Side chains at the interface of a minibinder and an ATRX-like protein

A cysteine in one of the target's strands lay at the heart of this site, preceded by a valine and a leucine and flanked by acidic loops. The target was transcriptional regulator ATRX-like isoform X2 from Dendroctonus ponderosae, possibly a single domain of it, and the binder was an 80-residue minibinder. All structures and binding effects here were computed, and would need experiments to confirm them.

Target sequence: MIGANNRFVHLLLKVLICKNCYHFNTSGEFKKDEDGSELYCRWCGQGGQVLCCSSCEFVFCKRCIKNNFGVKKFKEIRNSDDWSCFRCHPEQLSSLRASCAEFMEYYRTELAYKMIRLFL

Starting binder: QKKYSKEYEKLRKTKKSEEFTLELKNVTISYEIYEVSKGDYVVVLFIKSDKVTRKDIKKAKNIINFSGPGRFRFLIVNIN

Predicted starting complex, target first:
């Protein structure tokens, strides 16, 4: 859920996330499996059906991948023998990061406008 | 020396499981599935040699995670 007062930037991925996702990602240490992989989606903090990165400990859930990249991309990743995730290959996030940057510029402008009105 | 985690020892003594095999490109991985509560599973992967790479384990986890509904956690048992 993303709104003007509830939009946050993922500190690692630098994409827009909701308040609940931000809260989870800043809440502390994340539990791991015995092979060192994380148990919860690094994007949203939810468990369930997650895909493991071949190169690092991060996992990402089906919902986050489908919602941000579509079903075709999800199936490509699921069927891959060797998938490096959004931390390891952040170029996959370029359009989402651009959208995040545009929103943050809009938000900064809107805040400045509100401060001007308060003093007028 | 075979030292199982405390969690695995408890599972094998208190729960029933089914045994499965998974054929990967270069290796075969045996595993057991334990339902610890409704929709929550612990999968025990039996790793036969130092030929099984971290990439192999992650591929196995990806296949198993999408083999059905539910949430899966994984334990590793070395069986060399």

The binder met the target through its second helix, its fourth strand and the loop between them. Each trial made one or more substitutions in the best design so far, the incumbent.

Trial 1 made N62V in the second helix, where the asparagine rested against target L51 and C52 and hydrogen bonded to the C52 backbone. Set against the incumbent, the variant was far inferior in predicted binding. No reliable bound arrangement emerged. A valine side chain cannot form that hydrogen bond and sits poorly in helices, and either could have mattered.

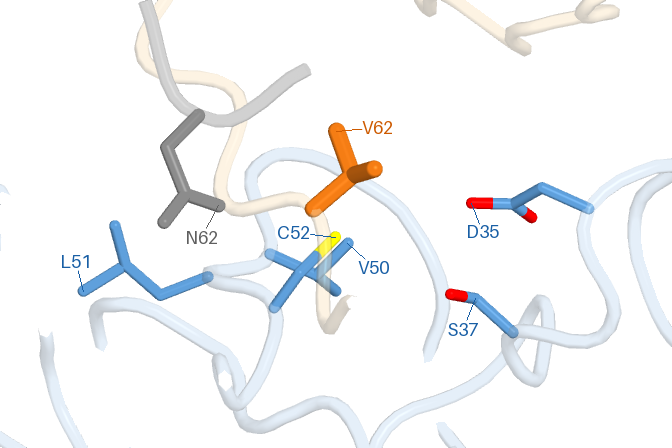
N62V overlaid on the earlier design's pose, with the old side chain gray, the new one orange, and target D35, S37, V50, L51 and C52 blue. Throughout, dashed lines are the polar contacts of just the one model drawn; the discussion ignores those that don't recur across predictions.

Trial 2 made F66M in the same helix. The phenylalanine lay against target Q49, V50, L51, K62, F74 and R78. As a result of the substitution, much predicted affinity was gained, and the variant became the incumbent. Methionine touched the same residues, so its flexible, nonpolar chain probably fitted this largely hydrophobic patch better than a rigid ring.

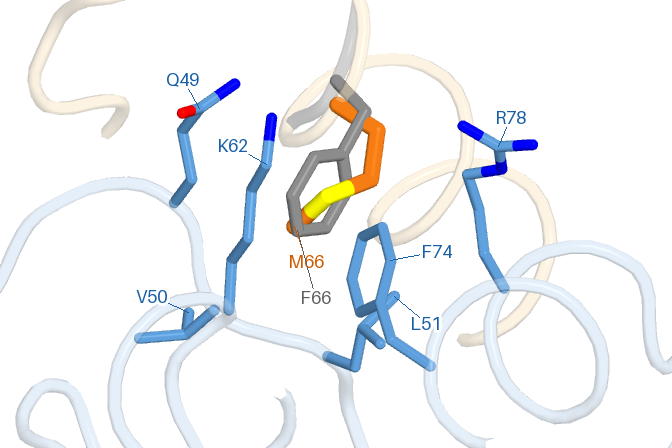
F66M among target Q49, V50, L51, K62, F74 and R78.

Trial 3 made M66E, replacing the methionine in that patch. Its computed effect on binding was strongly unfavorable. Glutamate formed a salt bridge with target R78 and a backbone hydrogen bond to Q49, but no longer touched V50, L51 or K62. The charge pair apparently could not repay the lost nonpolar contact.

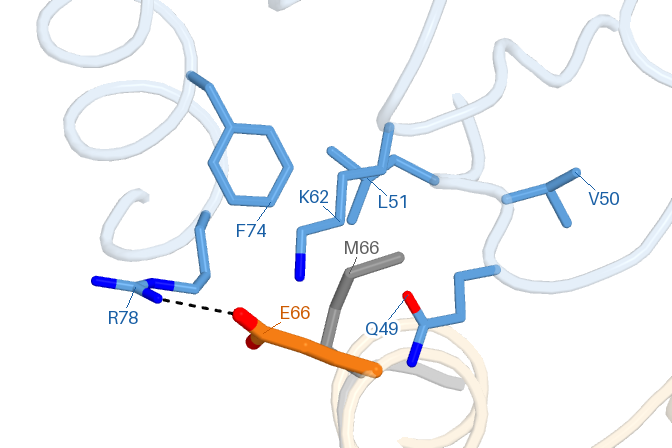
M66E among target Q49, V50, L51, K62, F74 and R78.

Trial 4 made F74A in the binder's fourth strand, where the phenylalanine touched target D33. In a word, the prediction was neutral, and the incumbent stayed. Alanine hydrogen bonded to D33 through its backbone, which needs no particular side chain, suggesting that the ring added little.

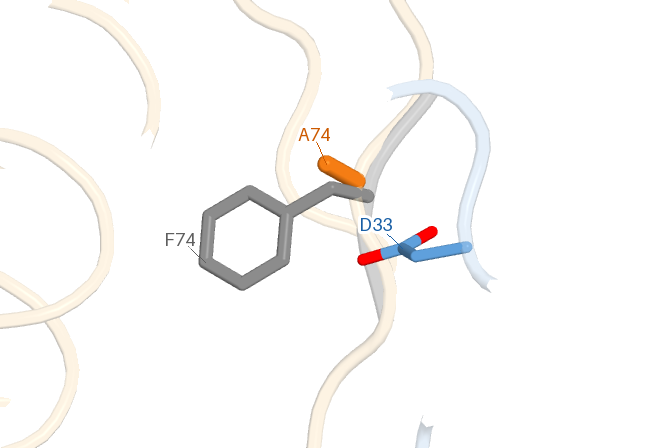
Binder F74A beside target D33.

Trial 5 made G68K in the connecting loop, where the glycine backbone hydrogen bonded to target Q49. The variant was predicted to gain affinity and became the incumbent. Lysine kept that bond, and binder N65 regained a backbone bond to Q49, while binder R54 lost its bond to target D35. The new side chain found no partner, so it may have helped by making the loop less flexible.

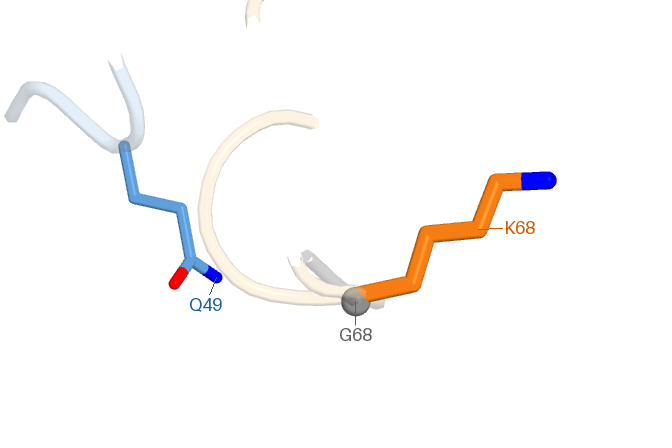
G68K beside target Q49.

Trial 6 made E18K at a loop position with no lasting target contact. Carrying it, the modelled complex appeared about as stable as the incumbent, which was retained. Lysine made no contact either, and presumably lay too far from the acidic loops for the charge reversal to matter.

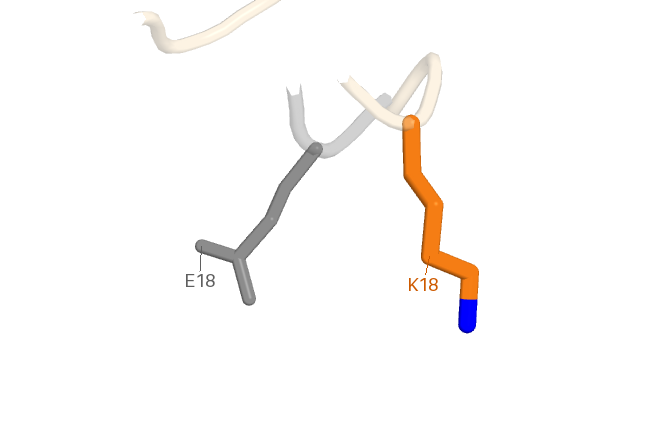
E18K, with no target residue near enough to draw.

Trial 7 combined K55Q, I57K and P69L. Binder K55 formed a salt bridge with target D82, I57 leaned on target D35, and P69 grazed target Q49. Compared with the incumbent, predicted binding was inferior. Q55 bonded to the target S54 backbone, K57 added a salt bridge with D35, and L69 had no lasting contact. Binder N65 and K68 lost their backbone bonds to Q49, although M66 gained one. A disturbed loop may have contributed, but no single substitution could be blamed.

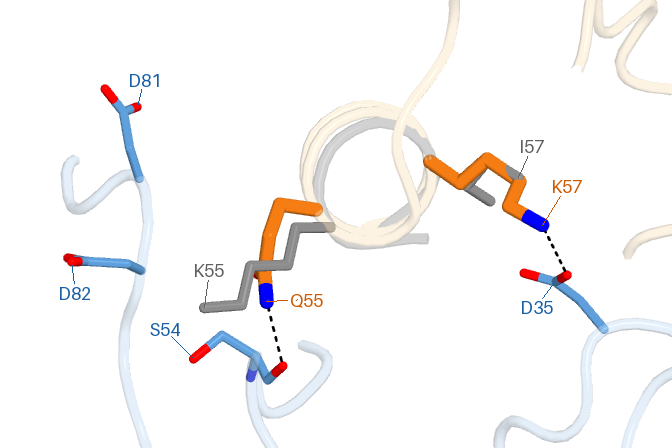
K55Q and I57K with target D35, S54, D81 and D82.

Trial 8 combined K59M, K61L and L75I. Binder K59 paired with target D81 and bonded to the S80 backbone. Binder K61 bridged target D33 and D35 and touched C52, while binder L75 lay against target E34. With these substitutions, much predicted affinity was lost. The variant could not be placed on the target with confidence. Removing lysines that complemented the acidic loops was a plausible cause, though the three changes were not separated.

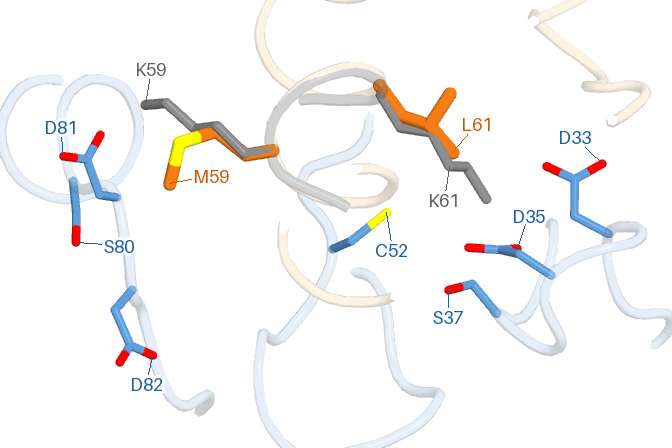
K61L and K59M overlaid on the earlier pose, near target D33, D35, C52, S80 and D81.

Trial 9 made F72V in the fourth strand, at a residue without lasting target contact. Evaluated for predicted binding, it was judged neutral and was not kept. Valine also stayed clear of the target, and probably served the strand about as well as phenylalanine.

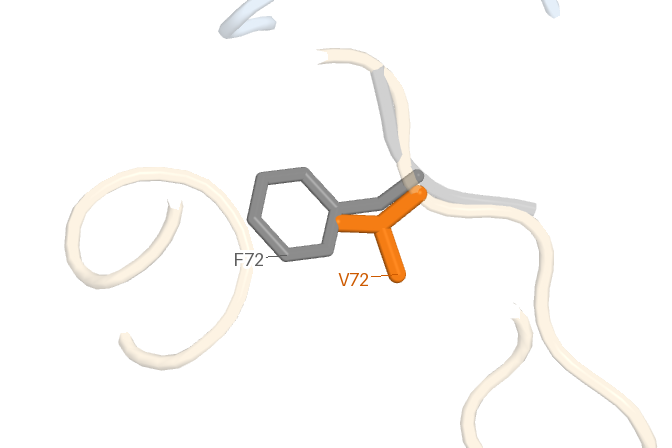
F72V, with no target residue near enough to draw.

Trial 10 made P69I, replacing the loop proline that brushed target Q49. The prediction could be summed up as neutral, leaving the incumbent in place. Isoleucine touched Q49 just as lightly, so the loop did not seem to depend on proline's rigidity.

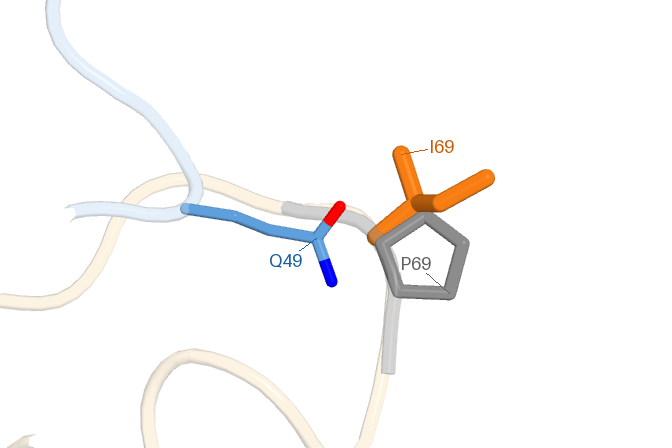
P69I beside target Q49.

Trial 11 made N62A, at the asparagine that touched target L51 and C52 and bonded to the C52 backbone. The variant was expected to lose much of its affinity. It yielded no dependable pose. Alanine is small and favors helices, so the likeliest explanation shared with valine was the loss of the amide and its hydrogen bond.

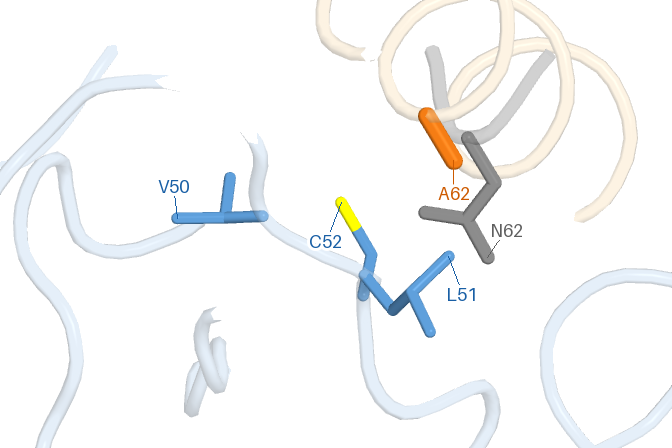
N62A with target V50, L51 and C52.

Trial 12 combined V44P, K55L and F74A. Binder V44, in the third strand, had no lasting target contact, K55 paired with target D82, and binder F74 touched target D33 and bonded to it through the backbone. With all three, the modelled complex appeared more stable, and it became the incumbent. P44 stayed off the target, L55 settled against target S54, and A74 kept the backbone bond. The salt bridges to target D82 and, from binder K59, to D81 were gone. Since F74A alone had been neutral earlier, the gain may have involved the other two substitutions, but the contacts did not explain it.

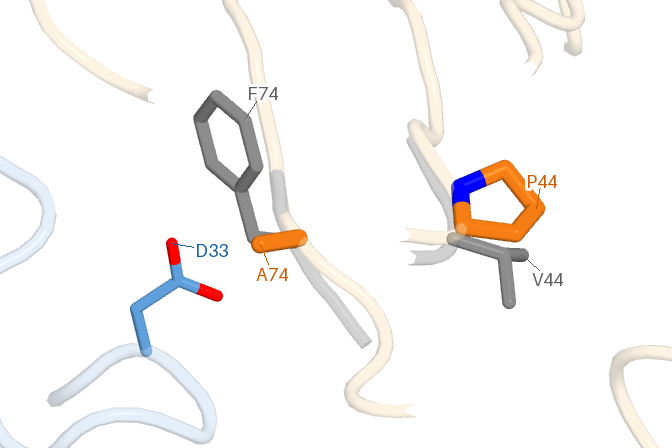
Binder F74A and V44P, with target D33.

Trial 13 combined N62W, G70T and F72I. Binder N62 still engaged target L51 and C52, G70 shared a backbone hydrogen bond with target Q49, and F72 now grazed target L39, G48 and Q49. Against the incumbent, predicted binding proved far inferior. No trustworthy complex was obtained. Losing the asparagine was the natural suspect after trials 1 and 11, although the other substitutions could have contributed.

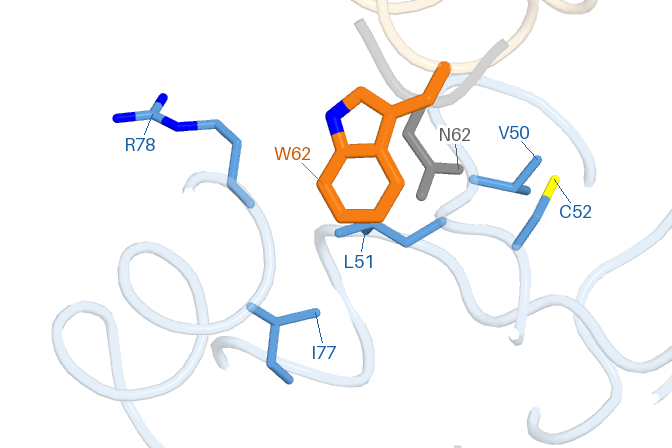
N62W with target V50, L51, C52, I77 and R78.

Trial 14 made N78D in the binder's fourth strand, where the asparagine had no persistent target contact. As a result, predicted affinity was lost. Aspartate made no contact either, while binder G70 lost its bond to target Q49 and binder R73 left target L39. Added negative charge may have suited this acidic site poorly, but no direct interaction accounted for the result.

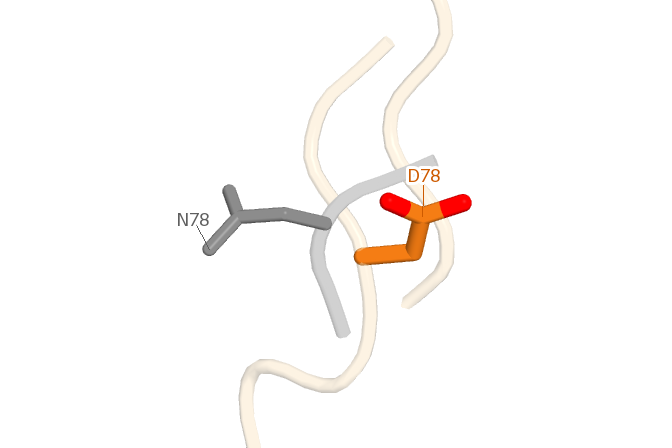
N78D, with no target residue near enough to draw.

Trial 15 combined L55N, K58R and I76V. Binder L55 touched target S54, K58 lay on target C52 and bonded to the backbones of C53 and C56, and binder I76 held target E34 by packing and a backbone bond. The verdict on computed binding was strongly unfavorable. N55 hydrogen bonded to S54, and V76 preserved the E34 contacts. R58 still touched C52 but bonded to the S54 backbone instead, and binder K68 and G70 lost their bonds to target Q49. Arginine's broad tip may not have fitted where lysine's compact one did, though it was never tested alone.

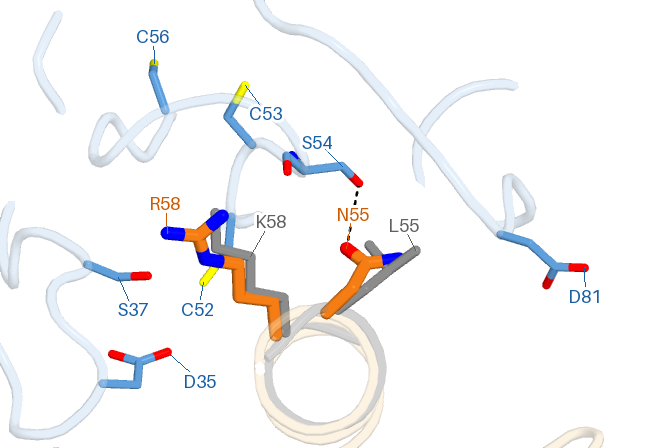
K58R and L55N with target residues including C52, C53, S54 and C56.

Trial 16 combined N65D, M66R and P69V. Binder N65 hydrogen bonded to target Q49 and the V50 backbone, binder M66 filled the hydrophobic patch, and P69 skimmed target Q49. In brief, the prediction was much worse. D65 formed a salt bridge with target K62, R66 touched only target R78 and bonded to its backbone, and V69 had no lasting contact. The loop's bonds to Q49 also disappeared. As in trial 3, a charge at position 66 may have cost the nonpolar packing, though here it was not isolated.

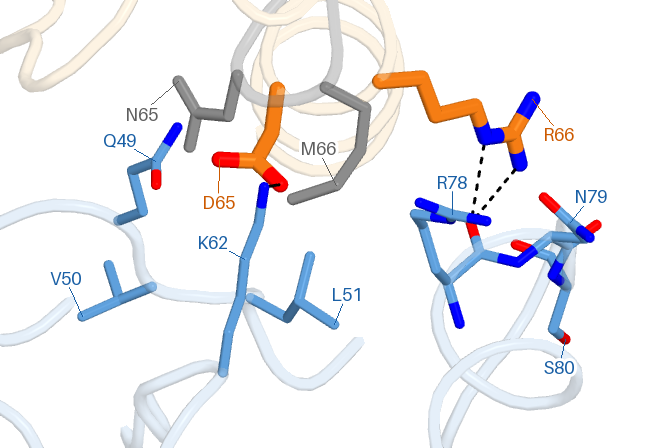
M66R and N65D, with the old binder overlaid on the new pose, near target Q49, V50, L51, K62 and R78.

Trial 17 made V42S in the third strand, where valine had no lasting target contact. The variant was predicted to lose a great deal of affinity. Serine did not engage the target either, but binder K61 stopped packing against target D35 and binder G70 lost its bond to target Q49. A small polar residue may have weakened the fold supporting the interface, though the contacts alone could not show this.

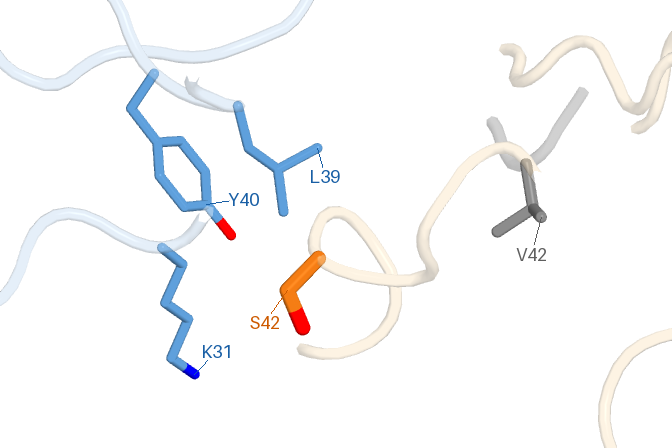
V42S, with the old binder overlaid on the new pose, near target K31, L39 and Y40.

The best design overall came from trial 12. It carried V44P, K55L, F66M, G68K and F74A, and its predicted binding was far better than that of the starting binder.

Final binder: QKKYSKEYEKLRKTKKSEEFTLELKNVTISYEIYEVSKGDYVVPLFIKSDKVTRLDIKKAKNIINMSKPGRFRALIVNIN

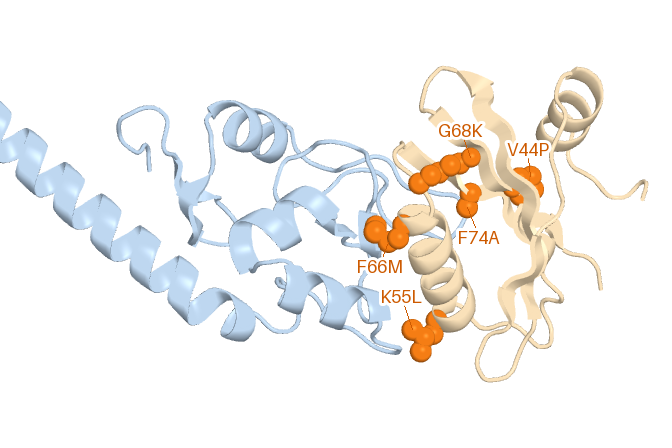
The final complex, with the target pale blue, the binder pale orange, and side chains that differ from the start as orange spheres.

The predictions favored a binder helix that offered asparagine at position 62 to the target C52 backbone and a flexible nonpolar side chain, methionine, at position 66 to the patch around target V50, L51 and F74. Combined trials suggested, less firmly, keeping binder K58 for the target C53 and C56 backbones and binder K61 for target D33 and D35. Backbone hydrogen bonds held target Q49, D33 and E34, with lysine preferred over glycine at binder position 68, while binder positions 18, 69, 72 and 74 tolerated the single substitutions tried. The predictions argued against replacing binder N62, placing a charge at 66, or introducing serine at 42 or aspartate at 78, even though those last two positions made no lasting contact with the target.